Target, an RloB-like protein from Kutzneria: MGTEPAYFDGLKQARRNPAVKVKVLGKGVAPDQLVRYTCKVGDGYDEIWCVVDTDEYDIPAAVRAARGTRVQLSVSDPCFEYWLILHFQDCHRPARCYDEVLPILRRHVPGYDKTRLTFAQFDAGVERAIERARARDGGGNPATGVWKLALNVLPD

Starting minibinder: NETASEFIARVRREEGEETVDELLSMWARREPDDGEGKIRIEDFDPDRDEEDLALLEEILAEIRRRQ

The predicted pose of the binder on its target:
Amino acid sequence: MGTEPAYFDGLKQARRNPAVKVKVLGKGVAPDQLVRYTCKVGDGYDEIWCVVDTDEYDIPAAVRAARGTRVQLSVSDPCFEYWLILHFQDCHRPARCYDEVLPILRRHVPGYDKTRLTFAQFDAGVERAIERARARDGGGNPATGVWKLALNVLPD
Amino acid sequence: NETASEFIARVRREEGEETVDELLSMWARREPDDGEGKIRIEDFDPDRDEEDLALLEEILAEIRRRQ
């Protein structure tokens, strides 16, 4: 299971809100195809999202594909692990890629492995991560829009 | 060799957007039926490439049999 599915499945389960049903899946296809696929599966859902990293994805292509659709993009610059850091500390240091983010995250989660994310390690920090990410919204790298999606998963 | 993304791009070039739309629709229908929910989240997972490609090839073959 990839990092993002493990995170959101964990958040959904840990913060049990019976009014919120969340399905999280990964697909092996590139941005415009992922967005088009998401539109096809989305008919039964109130909200449909693609979670993407700037260091792996052609974000302009994803934005163009999402324009005029119901698909919302949750973009992390450079990667989702920046969102994970914000559970433990504020972080303003520019970072180009996963490799520059990983050492900072590993100070808080020694042995962090993106293939084996354990949500319990992040649960206590979710609200602070939202606050930290929101405070930087529009501020450039590093940045993450995951806080918007996380708010929608949390109970009211 | 060919990734799931390259496969879909090739189908678009060779057979057109209508075939791609049908391919994606049938792919979406093959997901385990979780029913309706509030939030659906998709991400890029390159570890899924081989499984997705195999399924997409099967679906395209089915589309061609119906023609």

All structures and binding effects described here were predicted by computation, and none is an experimental finding.

## Design 1: L24N and R48Y

In the starting binder, the first baseline, L24 of helix 2 packed against target R36 and K40. Binder R48, in helix 3, rested on target K27 despite their shared positive charge. Once L24N and R48Y were introduced, the predicted interaction weakened sharply. No reliable pose emerged, so new contacts could not be assigned. Asparagine probably covered the long target side chains less well than leucine, but either replacement could have been responsible.

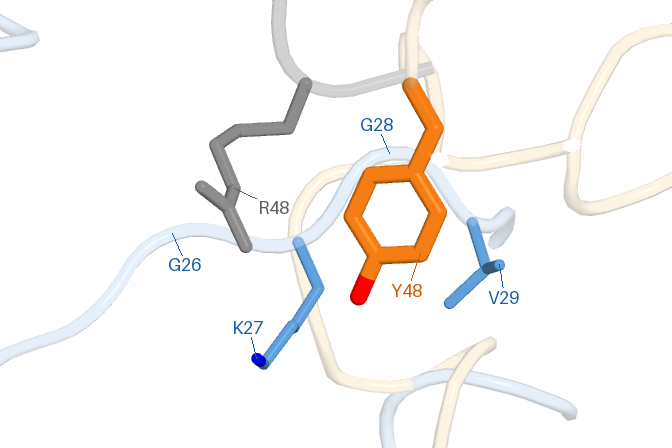
R48Y overlaid on the baseline pose near target K27 and G28, with the old side chain gray, the new one orange and target residues blue. Throughout, dashed lines are the polar contacts of just the one model drawn; the discussion ignores those that don't recur across predictions.

## Design 2: E17I and F44W

Binder E17, in helix 2, formed a salt bridge with target R36, while F44, in the binder's strand, packed on target G28, V29 and Y57. E17I and F44W probably left the binder holding the target far less tightly. The complex could not be modelled with confidence. Isoleucine cannot form a salt bridge, and tryptophan may have crowded the target loop, but the effects were not separated.

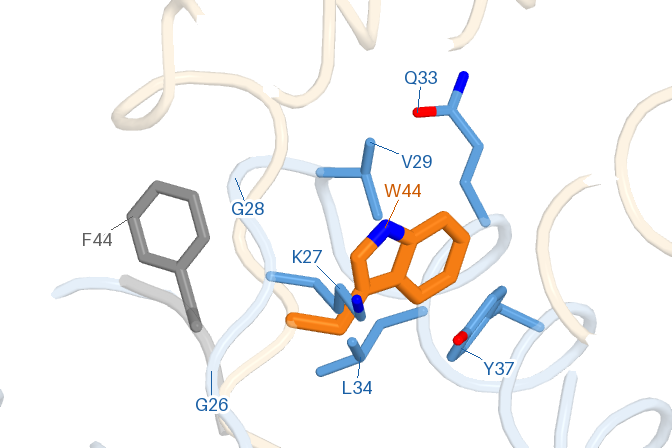
F44W overlaid on the baseline pose near target K27, G28 and V29.

## Design 3: R48Q

R48Q alone removed the binder's positive charge beside target K27, on which the arginine packed. The sequence containing it was predicted to bind much more loosely and gave no dependable pose. Arginine's long side chain may have contributed packing or supported the binder's fold, outweighing any repulsion.

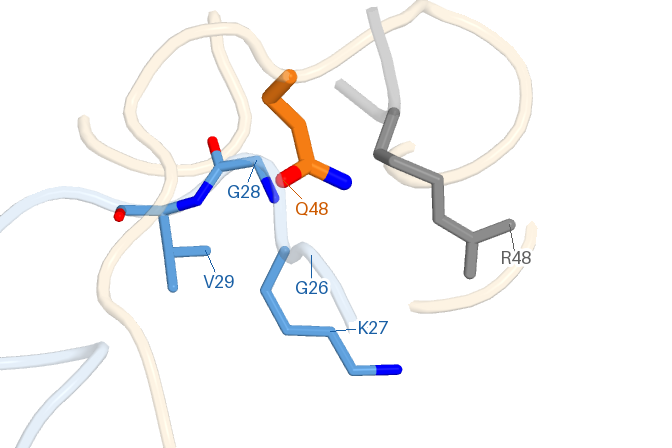
R48Q overlaid on the baseline pose beside target G26, K27 and G28.

## Design 4: D45Y

Binder D45, in the loop after the strand, lay against target G26 and made a backbone hydrogen bond with target K27. The D45Y variant was expected to bind far worse. Its placement on the target was uncertain. A small polar side chain may suit this loop better than a bulky ring.

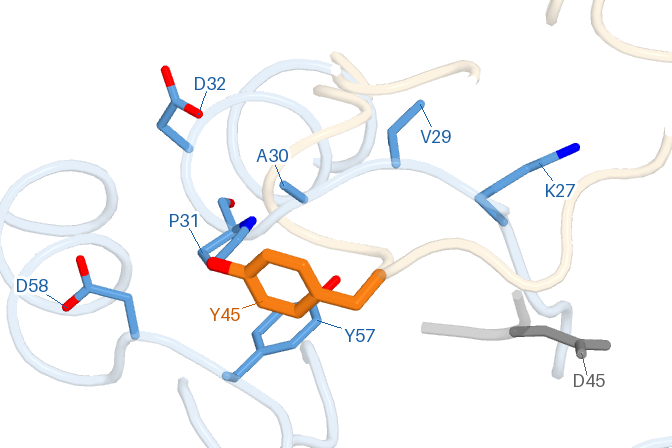
D45Y overlaid on the baseline pose near target K27, V29 and Y57.

## Design 5: I41R and E42F

In the binder's strand, I41 packed among target F8, V22, V24, V51 and L149, and E42 against target L34, Y37 and T38. Their backbones bonded to target strands on either side, I41 to K23 and L25, and E42 to W49 and V51. With I41R and E42F introduced, the modelled interaction became much weaker. No credible pose remained. Burying arginine in a hydrophobic pocket is a plausible cause, although the phenylalanine may also have contributed.

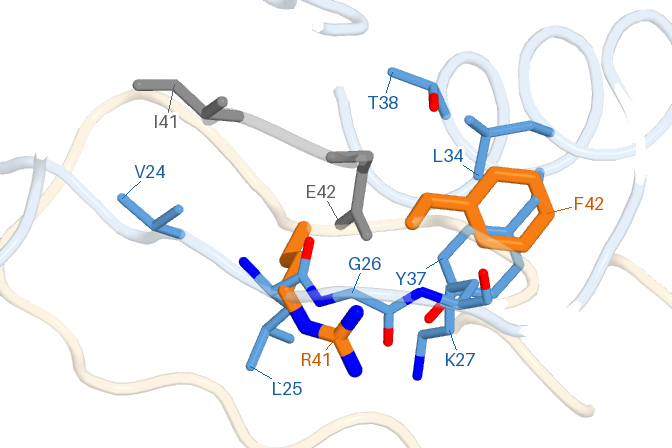
I41R and E42F overlaid on the baseline pose among target V24, L25, L34 and Y37.

## Design 6: E31Y and E42M

Binder loop residue E31 formed a salt bridge with target K27 and a hydrogen bond with target Y37, which binder E42 also touched. E31Y and E42M probably left the binder less tightly bound. Y31 only grazed target K23 and Y37. M42 kept the backbone bonds and packed on target K23, L25, Y37, T38 and C50. That packing may not have compensated for removing acidic groups from a lysine-rich surface.

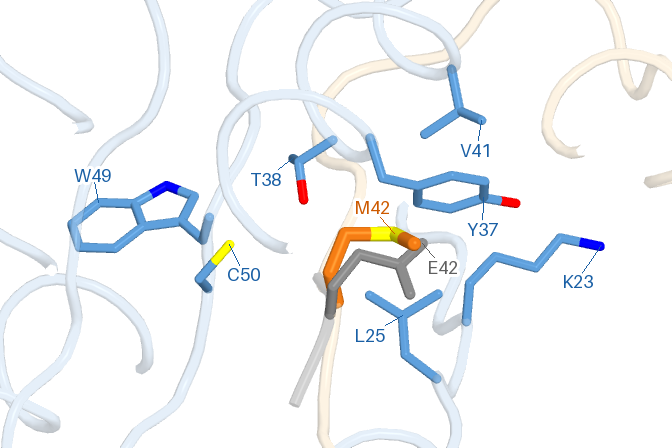
E42M among target K23, L25, Y37, T38 and C50.

## Design 7: A9D and D45N

Binder A9, in helix 1, scarcely reached target Q33, and binder D45 contacted target G26 and K27. The sequence containing A9D and D45N was predicted to bind more tightly and became the baseline. D9 hydrogen-bonded to target Q33, while N45 kept the aspartate's contacts and added a backbone bond to target G28. Asparagine retains the small polar shape that tyrosine lacked, though either replacement could have supplied the gain.

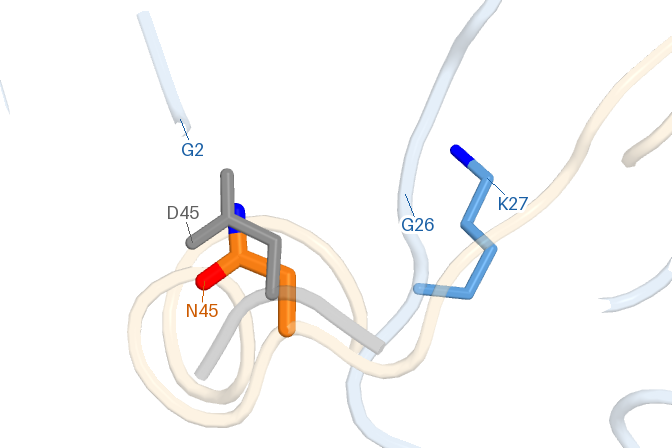
D45N near target G2, G26 and K27.

## Design 8: I8H and A28M

Binder I8, in helix 1, packed on target Q33, and A28, in helix 2, sat against the target helix bearing K40. The I8H and A28M variant was predicted to bind much worse. It could not be positioned reliably. Histidine's polarity or methionine's extra length may have disturbed the fit between the helices.

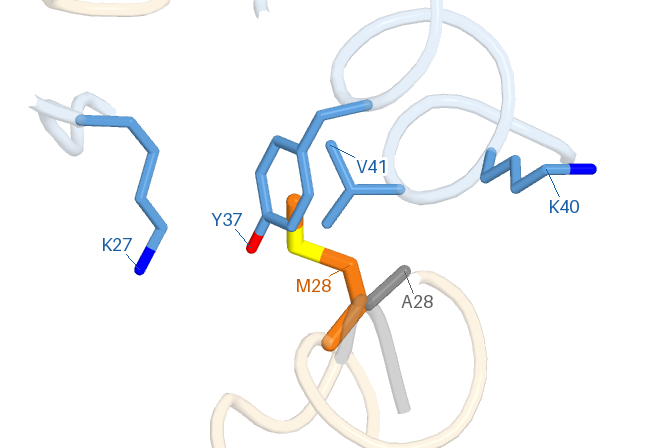
A28M overlaid on the baseline pose near target Y37, K40 and V41.

## Design 9: I41G

I41G removed the binder side chain that filled the pocket of target F8, V22, V24, V51 and L149. Once it was introduced, the computed interaction weakened greatly. G41 made no persistent target contact, the pose shifted, and binder K38 lost its backbone bonds to target D46 and E47. The isoleucine thus appeared to anchor the strand, a role that neither flexible glycine nor charged arginine would readily fill.

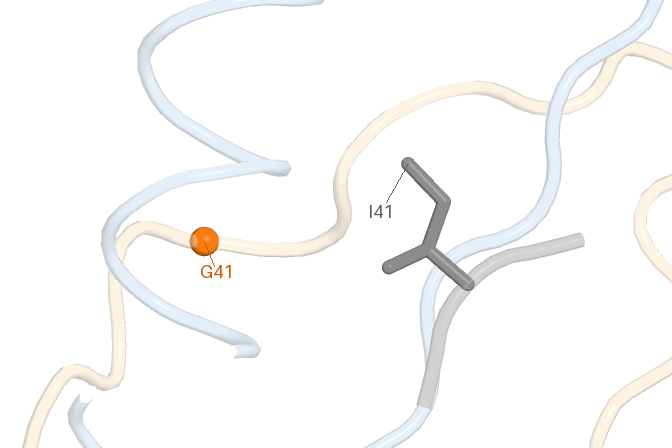
I41G, with the baseline binder overlaid on the variant's pose and no target residue close enough to be drawn.

## Design 10: E36D and I39F

Binder loop residue E36 only brushed target K21. Binder I39, in the strand, packed on target V20, E47, N152 and V153, with backbone bonds to target K21 and K23. E36D and I39F probably loosened the binder's hold. D36 remained peripheral, and F39 kept the backbone bonds but touched target V22 instead of V153. Binder R12 also lost a salt bridge to target D32. The ring may have displaced the binder, but these modest changes gave no clear explanation.

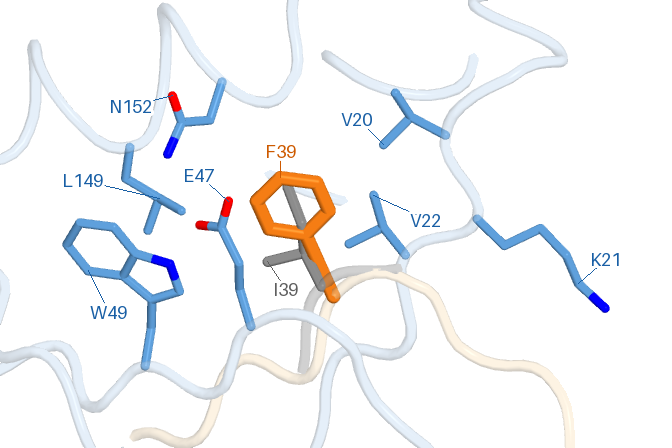
I39F among target V20, V22, E47 and N152.

## Design 11: D43I

Binder strand residue D43 packed on target V51 and the like-charged E4, with backbone bonds to target L25 and K27. The sequence containing D43I bound more tightly in the prediction and became the baseline. I43 kept these contacts and also packed on target P5, although binder S5 lost its hydrogen bonds to target Q33. The gain likely came from removing repulsion and placing a hydrophobic, strand-favoring side chain against a largely nonpolar patch.

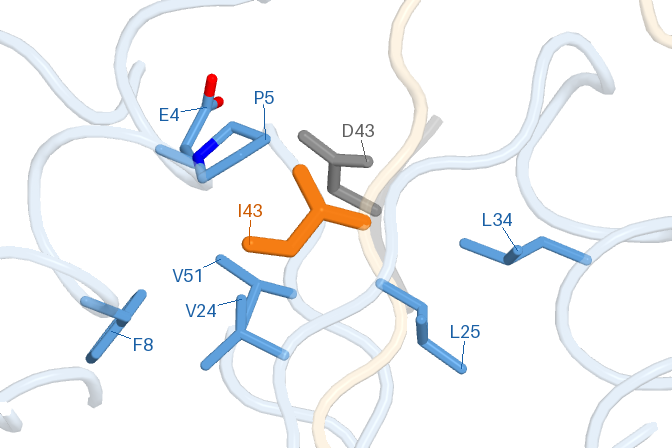
D43I among target E4, P5, V24 and V51.

## Design 12: R12E and F44A

Binder R12, in helix 1, hydrogen-bonded to target Q33 but lay near the positive target R36. Binder F44 packed on target G28, V29, A30 and Y57. The R12E and F44A variant was expected to bind better and was carried forward as the baseline. E12 formed a salt bridge with target R36, as did binder D21, and binder S5 regained its bonds to target Q33. A44 touched only target Y57. Turning repulsion into attraction probably helped, but whether the alanine contributed or was merely tolerated remained unresolved.

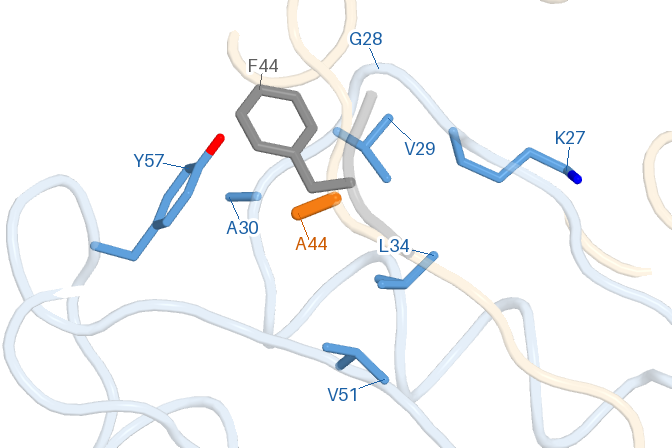
F44A near target G28, V29, A30 and Y57.

## Design 13: N45E and R48D

Binder N45 packed on target G26 and bonded to the backbone of target K27, against which binder R48 rested. After N45E and R48D were introduced, the predicted interaction was far weaker. E45 retained only the backbone bond, D48 barely reached target G28, and binder E42 lost a salt bridge with target K27. Neither new acid paired with that lysine. As with R48Q, losing arginine's reach may have mattered, though N45E could have shared responsibility.

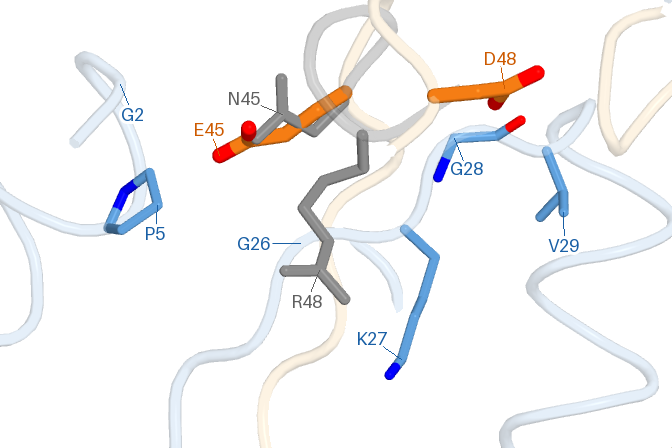
N45E and R48D near target G26, K27 and G28.

## Design 14: I43L

Binder I43 packed on target E4, P5, V24 and V51 and maintained the backbone pairing with target L25 and K27. The isomeric replacement I43L probably left the binder far less tightly bound. No trustworthy pose was obtained, so hydrophobicity alone seemed insufficient. Isoleucine branches nearer the backbone, which may suit both strand and pocket, but this did not explain why aspartate had supported a pose when leucine did not.

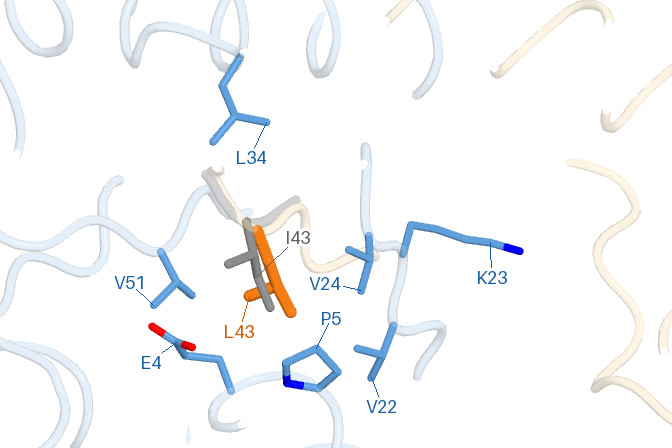
I43L overlaid on the baseline pose among target E4, P5, V24 and V51.

## Design 15: K38R and E42K

Binder K38, just before the strand, made backbone bonds with target K21, D46 and E47. Binder E42 packed on target L25, L34, Y37 and T38 and formed a salt bridge with target K27. The sequence containing K38R and E42K was modelled as binding much more loosely. R38 gained a salt bridge with target E47 and a hydrogen bond to the backbone of target N152, whereas K42 lost contact with target L25, K27 and Y37. Charge reversal near the target's lysines was the likelier cause, although it was not tested alone.

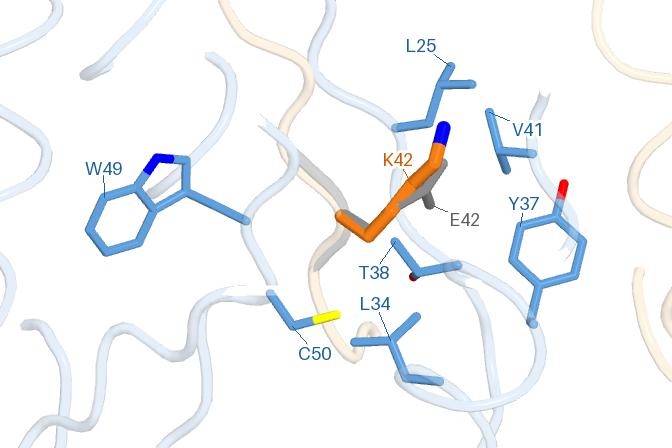
E42K among target L25, L34, Y37 and T38.

## Design 16: E12Y

E12Y exchanged the binder glutamate paired with target R36 for a neutral aromatic residue. This variant was predicted to bind far worse. Y12 found no stable target contact, and binder I39 lost its backbone bond to target K23. The salt bridge therefore seemed important, perhaps by holding helix 1 in place.

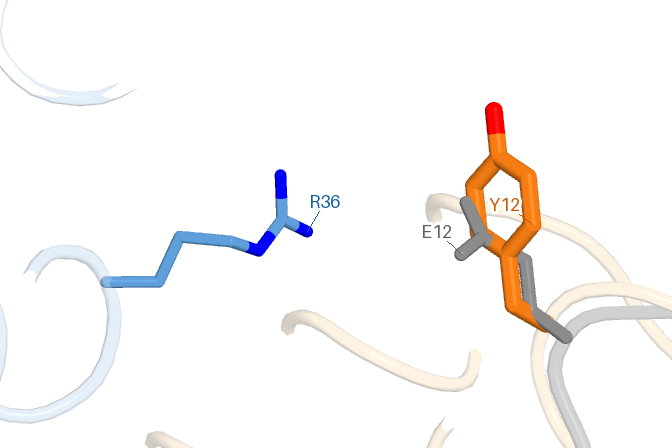
E12Y near target R36.

## Design 17: E12K and D21H

Binder E12 paired with target R36, and binder D21, in helix 2, formed salt bridges with target R36 and K40. Once E12K and D21H were introduced, the computed interaction weakened markedly. K12 placed a positive charge near target R36, H21 merely packed on target K40, and binder S5 lost its bonds to target Q33. Together the replacements probably removed the charge complementarity with this target helix.

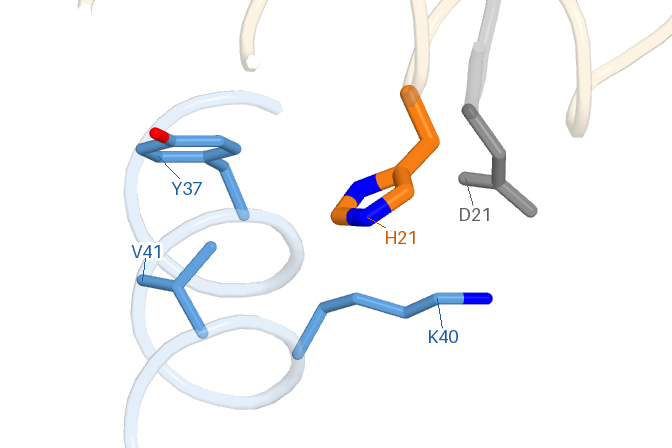
D21H near target Y37, K40 and V41, with the baseline binder overlaid on the variant's pose.

## Final design and target preferences

Design 12 was the best overall, carrying A9D, R12E, D43I, F44A and D45N. It had a confidently modelled interface and was predicted to bind far better than the starting binder.

Final sequence: NETASEFIDRVEREEGEETVDELLSMWARREPDDGEGKIRIEIANPDRDEEDLALLEEILAEIRRRQ

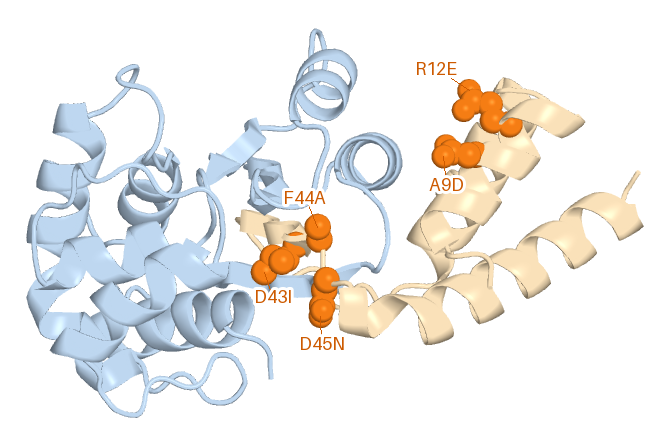
The final complex, with the target pale blue, the binder pale orange and side chains that differ from the start shown as orange spheres.

The predictions favored a binder strand paired through its backbone with target K21 to K27 on one side and E47 to V51 on the other. Its clearest requirements were isoleucine at binder position 41, against target F8, V22, V24 and L149, and at position 43, against target E4, P5, V24 and V51. Glycine at 41 and leucine or aspartate at 43 were disfavored. A large ring at 44 was unnecessary.

Around this core, the predictions favored acids facing the target's positive residues: binder E12 and D21 toward target R36 and K40, and binder E31 and E42 toward target K27. Only position 12 was tested alone, but designs that removed these acids consistently fared worse. A small polar residue was preferred at binder position 45, where tyrosine was poorly tolerated. Arginine was favored at 48 despite neighboring target K27, so a nearby like charge was not sufficient reason to replace a residue. Paired replacements gave weaker grounds for retaining binder I8, L24, A28 and I39, and for placing D9 against target Q33.